Student: Which surface of the target does this binder cover?

Tutor: A patch of helices and neighbouring loops on a sulfurtransferase from Buchnera aphidicola, together with the end of its chain. Aromatic and other nonpolar side chains lie there among lysines and an arginine. All the structures and outcomes we discuss are computed predictions, not experimental measurements.

Student: The target sequence is: MKKWNKKFAQSIANKLKINLNTNHWNIIFCMRDFYKKYNITPSTRMLLTYMKKKNIFLTSQDLFILFPKGFMKYASQISGLPANSNCF

The starting minibinder, 74 residues long, is: SQEENDRGIRQLEQLIRRLEEETGDRPAFAELRRILRRLQRLRGGDSRVIRRLLRRAWRLLDQWFARQGERDSQ

Modelled complex:
């Protein structure tokens, strides 16, 4: 049974009416890299800091534009990561 | 649930360990280590207390990450 790949992510994004562009994919792969390294889904602040270290400079406003109606909710679903039970 | 709480405690411990190794700065994580020790003692106990401590720990981590981003931009 497949876990995660780009086809799965695209399928979820299509259901959510989100057209994935380069910035979306940068976010998705950074979230998955963060999870692989730290074994936790990053918060918005953790993710932005992590992306900055990789020379990807997005703001919180950019994230809300790229993932309308709930950045962390939809980004984690598309990234195939567990719901962020540690984000408070 | 107790399974969620246990997972959260394990994730917290793993993250603190990885950050200490990467930074070489154990004093920076002393408060987080205190919270982790309390969580280890309370394992299987009152879920509300455990979740409150986990929330506090993750807020401290979020603040730590924010400070790292500011330092790197200077």
């Amino acid at each position: 049974m497949k876990k995660w790949n780009k086809k799965f992510a695209q399928s979820i994004a299509n259901k959510l009416k989100i057209n994935l562009n380069t910035n979306h994919w940068n976010i998705i792969f950074c979230m998955r890299d963060f999870y692989k390294k730290y074994n936790i889904t990053p918060s918005t602040r953790m993710l932005l800091t992590y992306m900055k270290k990789k020379n990807i400079f997005l703001t919180s406003q950019d994230l809300f534009i790229l993932f309308p109606k709930g950045f962390m909710k939809y980004a984690s679903q598309i990234s195939g990561l567990p719901a962020n039970s540690n984000c408070f | 649930s107790q399974e969620e709480n246990d997972r959260g405690i394990r994730q917290l411990e793993q993250l603190i360990r990885r950050l200490e190794e990467e930074t070489g700065d154990r004093p920076a994580f002393a408060e987080l280590r205190r919270i982790l020790r309390r969580l280890q003692r309370l394992r299987g106990g009152d879920s509300r207390v455990i979740r409150r401590l986990l929330r506090r720990a993750w807020r401290l981590l979020d603040q730590w990450f924010a400070r790292q981003g500011e330092r790197d931009s200077q």

Each trial is compared with the template, the best design so far. How does trial 1 fare, with E22W in binder helix 1 and A66F in helix 3?

Tutor: It comes out behind in the prediction. E22 only grazes target K37 and Y38, as A66 does target R45 and T49. With both rings added, the binder cannot be placed reliably, and neither substitution can be blamed separately.

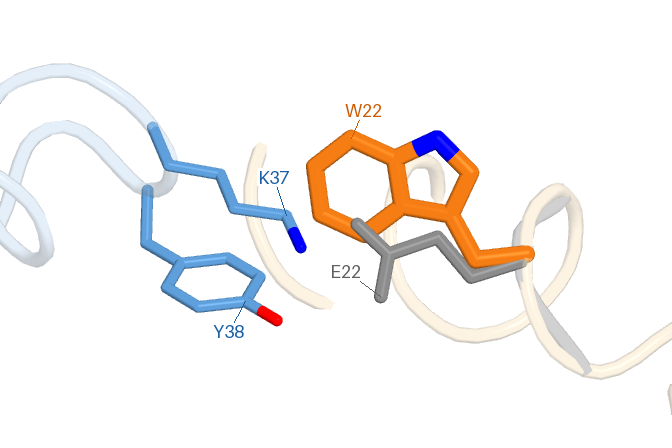
E22W laid onto the template's pose near target K37 and Y38, with the old side chain gray, the new one orange and target residues blue. In every panel, a dashed line is a polar contact in that particular model; the text follows the consensus of the predictions, so the two can differ.

Student: What about trial 2, Q11L with R18Y, both in helix 1?

Tutor: This pair also falls behind. Q11 hydrogen-bonds to target N86, and R18 to the backbone of target K37. The variant's position is uncertain, perhaps because one or both bonds are disturbed.

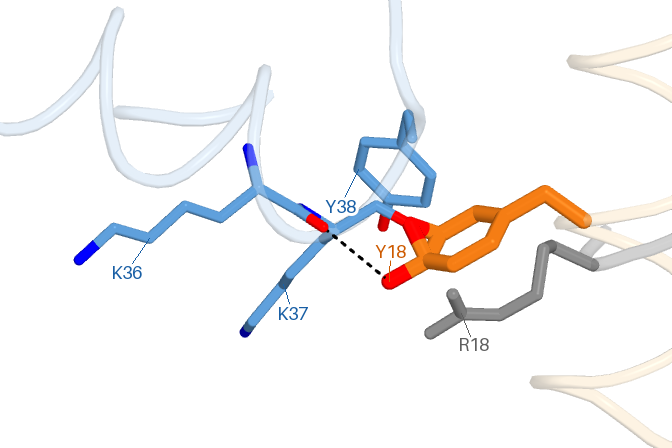
R18Y beside target K36, K37 and Y38.

Student: Trial 3 is E22F alone.

Tutor: The prediction puts it behind. A ring replaces the acid at the edge of target K37 and Y38, and no dependable complex emerges. A nearby tyrosine is apparently not enough to make an aromatic side chain welcome.

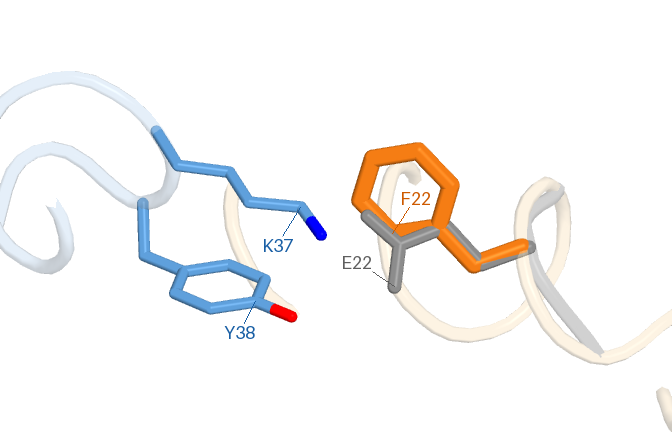
E22F laid onto the template's pose, with target K37 and Y38.

Student: And D62F, in helix 3, for trial 4?

Tutor: It comes out behind. D62 hydrogen-bonds to target S43 and rests against R45 and M46. Phenylalanine can neither make that bond nor complement the arginine's charge, which may be why the binder has no settled position.

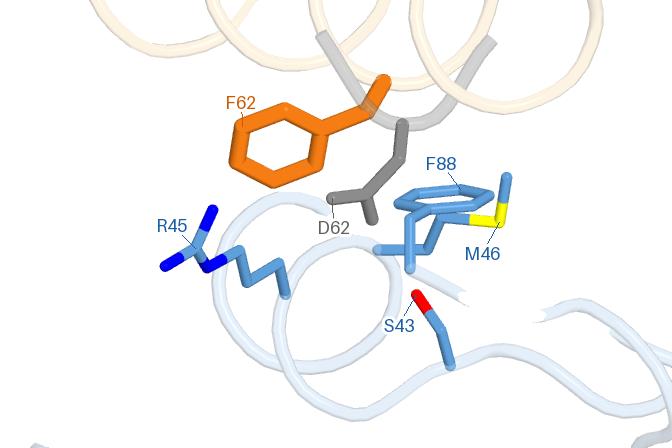
D62F among target S43, R45, M46 and F88.

Student: Trial 5 reverses a charge in helix 3 with R55D.

Tutor: It comes out about level, so the template keeps R55. The arginine only brushes target F88, whereas the aspartate lies against it. Elsewhere, binder R7 gains a hydrogen bond to target S85, and binder E22 and F65 settle against target Y38 and T49, respectively. These added contacts bring no clear predicted benefit.

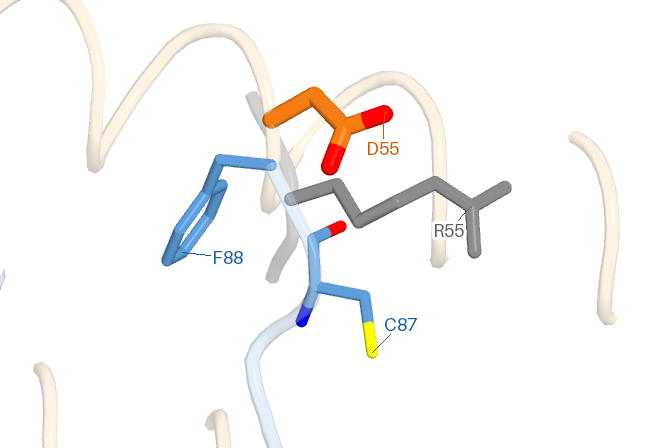
R55D beside target C87 and F88.

Student: Trial 6 makes the same reversal in helix 1, R18D.

Tutor: Here the variant lands behind. R18's hydrogen bond to the backbone of target K37 gives way to an uncertain arrangement. An acid might seem suited to a neighbouring lysine, but aspartate is short and cannot donate a hydrogen bond as arginine does, which may matter more.

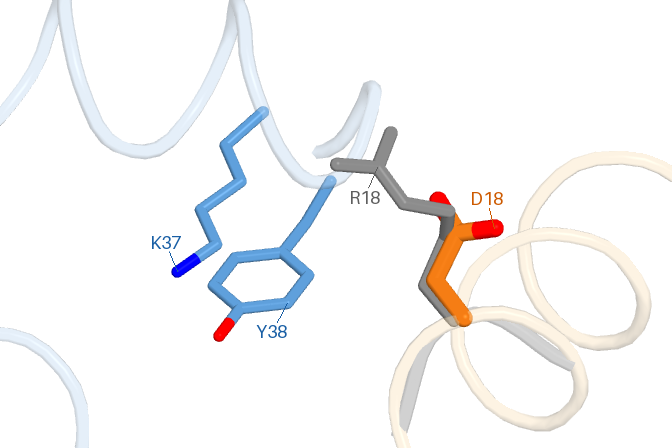
R18D laid onto the template's pose, with target K37 and Y38.

Student: How does E22Q do in trial 7?

Tutor: It trails the template in the prediction. Glutamine is about the size of glutamate, yet the docking becomes unreliable. Since every replacement tried here removes the charge, attraction to target K37 may count for more than E22's faint contact suggests.

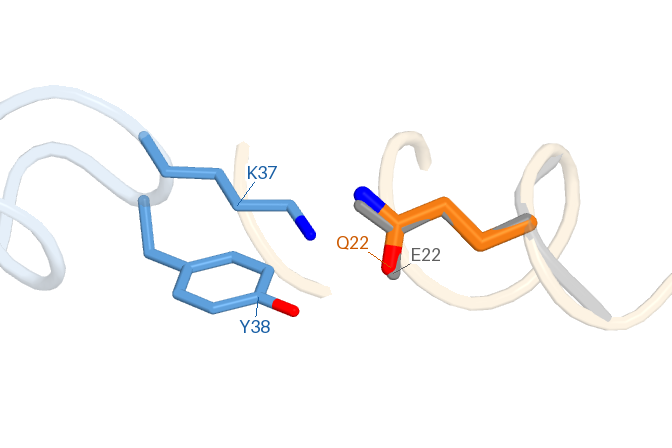
E22Q laid onto the template's pose, with target K37 and Y38.

Student: Trial 8 combines W58F and F65K in helix 3.

Tutor: Together they come out behind. W58 lies against target I40, M46 and N86, and F65 against target F34 and M46. Shrinking one ring and swapping the other for a charge plausibly uncovers this largely nonpolar patch, and no convincing complex remains.

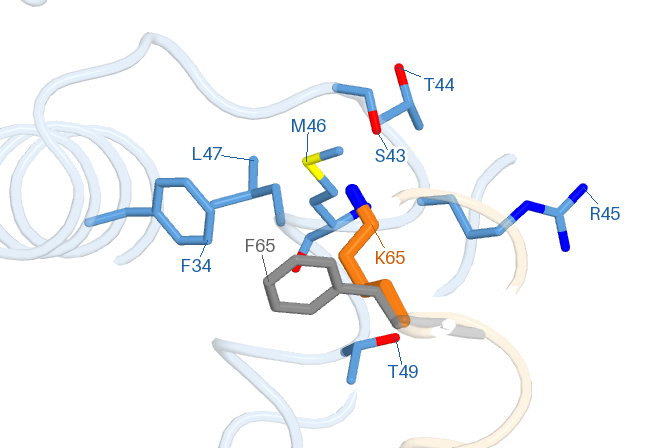
F65K laid onto the template's pose, with target residues including F34, M46 and T49.

Student: What does F65Q do by itself in trial 9?

Tutor: It puts the design behind too. Without the ring against target F34 and M46, the binder's placement is doubtful. A polar amide is probably a poor partner for those oily side chains.

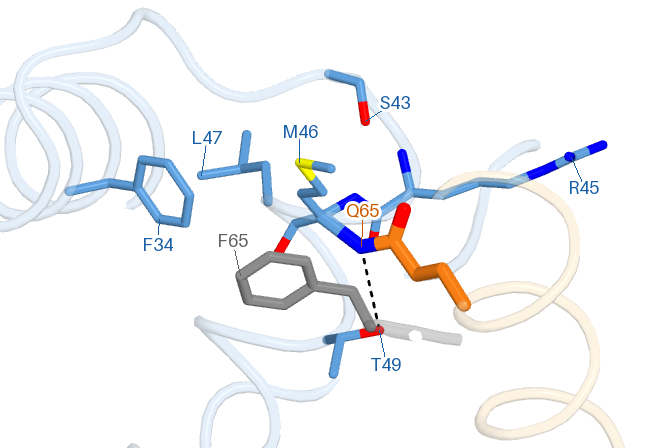
F65Q near target residues including F34, M46 and T49.

Student: Trial 10 pairs D62V with A66M, a helical turn apart.

Tutor: The pair comes out behind, with no trustworthy placement. Valine cannot keep D62's hydrogen bond to target S43, and methionine adds bulk where A66 skims target R45 and T49. Either could be responsible.

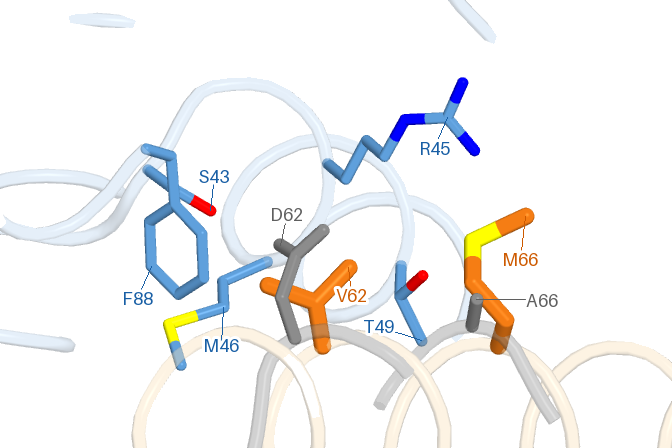
D62V and A66M with target S43, R45, M46, T49 and F88.

Student: Trial 11 is Q14H, in helix 1.

Tutor: That comes out ahead in the prediction and becomes the template. Q14 hydrogen-bonds to target N39, while histidine instead leans against target Y38. Binder E22 also gains contact with that tyrosine, and binder F65 with target T49. Ring against ring may help seat the binder, since those two outlying gains also accompany R55D without benefit.

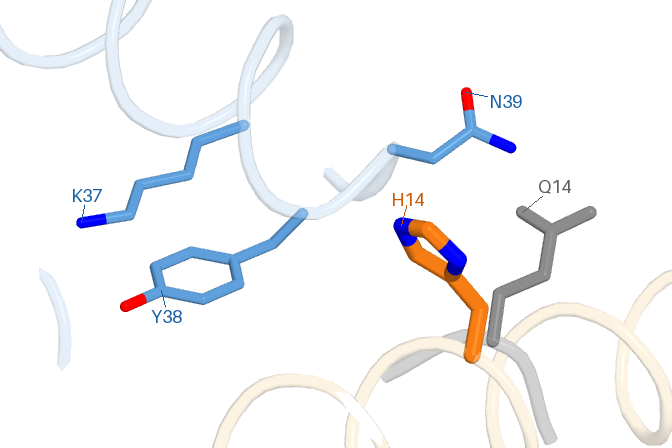
Q14H beside target K37, Y38 and N39.

Student: With H14 carried forward, what does F65K do in trial 12?

Tutor: It falls far behind. In this template F65 touches target F34, M46 and T49, and its backbone hydrogen-bonds to T49. Lysine alone is enough to leave the complex uncertain, probably because burying a charge on that surface is costly.

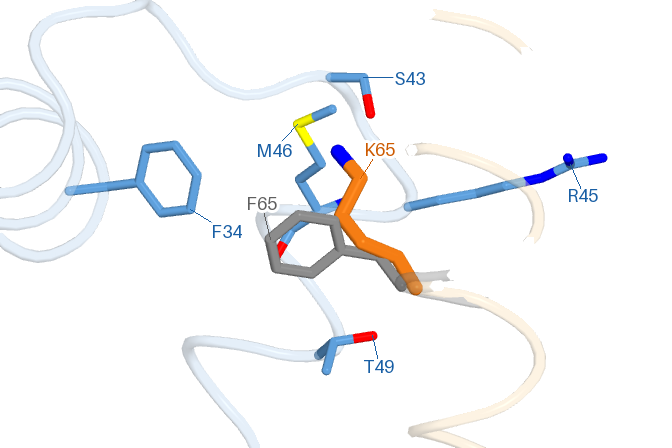
F65K laid onto the template's pose, with target F34, S43, R45, M46 and T49.

Student: Trial 13 has W58Y and F65V.

Tutor: The prediction places it far behind. W58 covers target I40, M46 and N86, now with a hydrogen bond to N86, while F65 spans target F34, M46 and T49. The smaller replacements give no reliable fit. Size and shape seem to matter as well as nonpolar character, though the two effects cannot be separated.

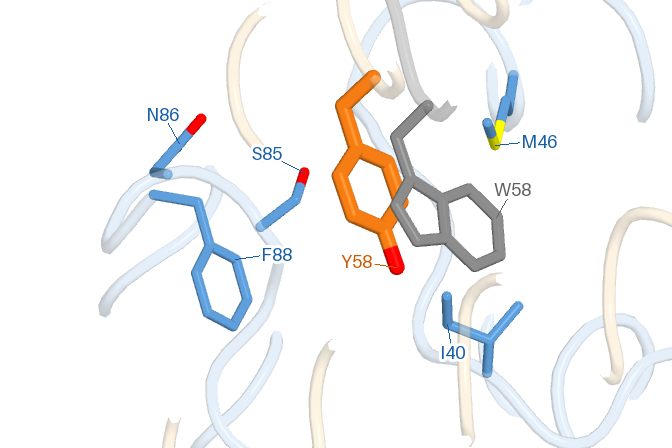
W58Y among target I40, M46, S85, N86 and F88.

Student: And Q11L on its own, in trial 14?

Tutor: It comes out behind. In this template Q11 rests on target I40, and leucine touches both N39 and I40, so the contacts don't explain the loss.

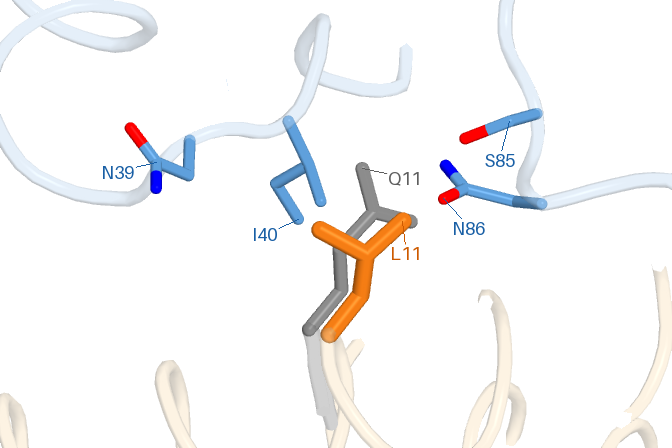
Q11L with target N39, I40, S85 and N86.

Student: Trial 15 is D72Y, near the end of helix 3.

Tutor: This one moves ahead, and Y72 joins H14 in the template. D72 forms a salt bridge with target K53 in the starting design but has no lasting contact in the H14 template. Tyrosine lies along target T49, K52 and K53. Lysines have long hydrocarbon stems, which plausibly offer the ring a surface.

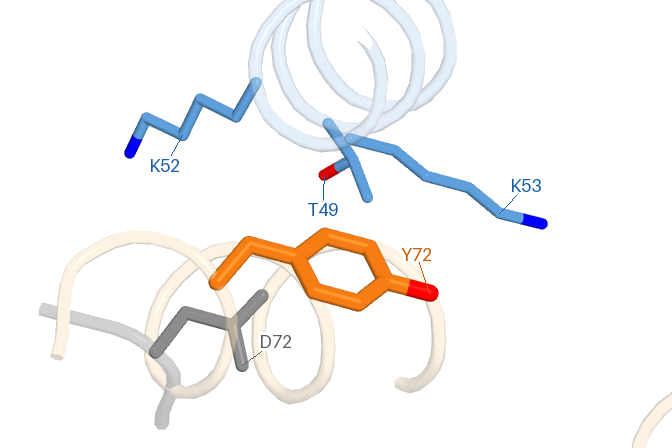
D72Y beside target T49, K52 and K53.

Student: Trial 16 puts F65K into that new template.

Tutor: Again it comes out far behind. The ring's contacts with target F34, M46 and T49 are replaced by no dependable arrangement, so Y72 apparently cannot compensate.

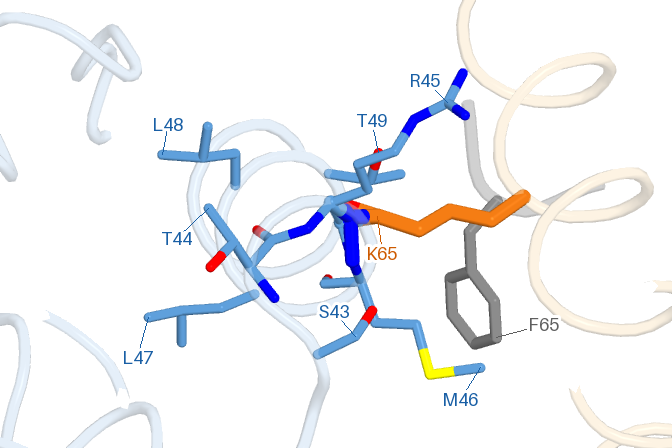
F65K near target residues including R45, M46 and T49.

Student: What about D62A with F65V, in trial 17?

Tutor: They leave the design far behind, its position unresolved. Alanine lacks the carboxylate that bonds to target S43 beside R45, and valine has less reach than the ring covering target F34, M46 and T49. How the loss divides between them is unknown.

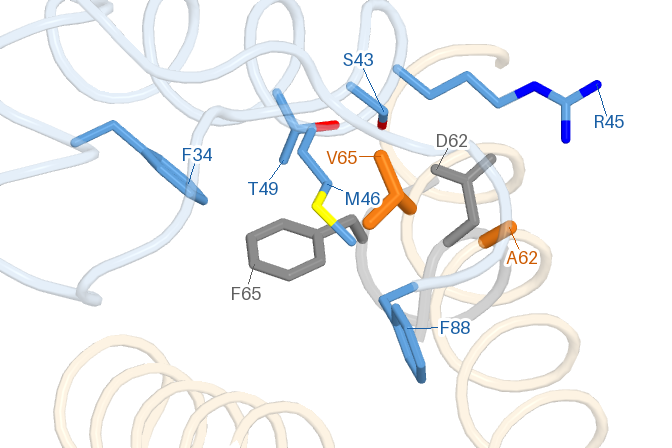
F65V and D62A with target F34, S43, R45, M46, T49 and F88.

Student: Trial 18 combines L15I and R18V in helix 1.

Tutor: It comes out far ahead in the prediction, and both enter the template. L15 touches target Y38, whereas isoleucine reaches I40 and F88 as well. R18 lies against target Y38 and bonds to the backbone of K37, but holds its positive charge near that lysine's. Valine touches both without the repulsion.

Binder Q11 also gains a hydrogen bond to the backbone of target N39, and both it and binder L12 meet target F88, while binder E22 stops resting against target Y38. Closer nonpolar contact and less repulsion are plausible causes, but neither substitution can take the credit alone.

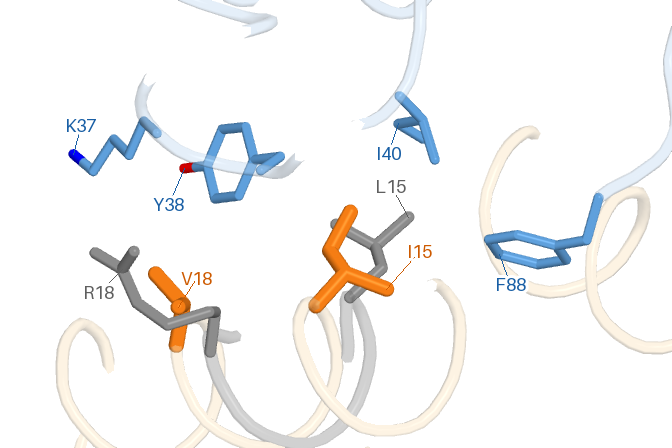
R18V and L15I with target K37, Y38, I40 and F88.

Student: Trial 19 is Q63K, in helix 3.

Tutor: The prediction has it about level, so Q63 stays. Both side chains only skim target R45, which suggests this position lies at the margin of the interface.

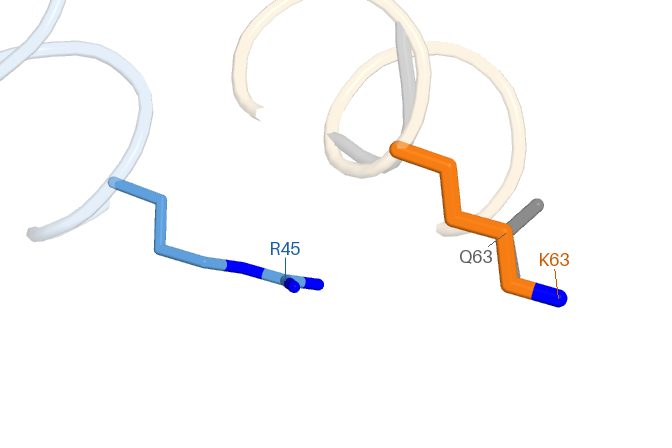
Q63K beside target R45.

Student: Which design ranks best overall?

Tutor: The one carrying Q14H, L15I, R18V and D72Y, which comes out far ahead of the start and has a confidently predicted interface. Its sequence is: SQEENDRGIRQLEHIIRVLEEETGDRPAFAELRRILRRLQRLRGGDSRVIRRLLRRAWRLLDQWFARQGERYSQ

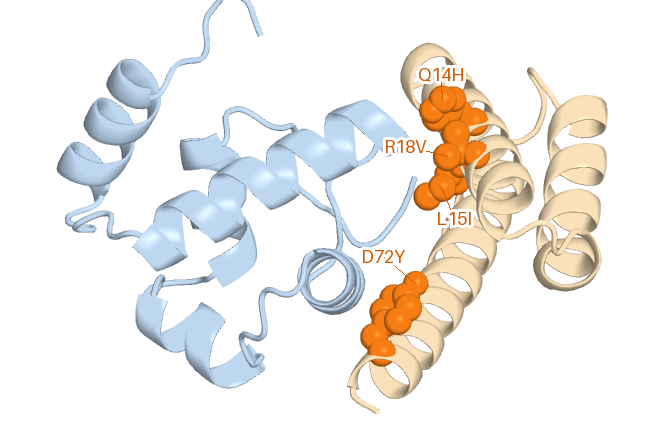
The whole final complex, with the target pale blue, the binder pale orange and the side chains that differ from the start as orange spheres.

Student: So what does this target want from a binder?

Tutor: On binder helix 3, the predictions favor large aromatics flanking an acid. W58 covers target I40, M46 and the chain's closing loop, while F65 covers target F34, Y38, M46 and T49. The evidence is firmer for F65, since W58 is never changed alone. Between them, D62 hydrogen-bonds to target S43 and forms a salt bridge with R45. Farther along, Y72 lays a ring against target T49, K52 and K53.

On binder helix 1, they favor H14 against target Y38, and the branched, nonpolar pair I15 and V18 across target K37, Y38, I40 and F88. They also favor keeping binder Q11 and E22. In the best design, Q11 bonds to the backbone of target N39, while E22 pairs with target K37 and hydrogen-bonds to Y38.

The things to avoid, by these predictions, are a polar or charged side chain at binder position 65, a nonpolar replacement at 62, loss of the acid at 22, aspartate at 18 and leucine at 11.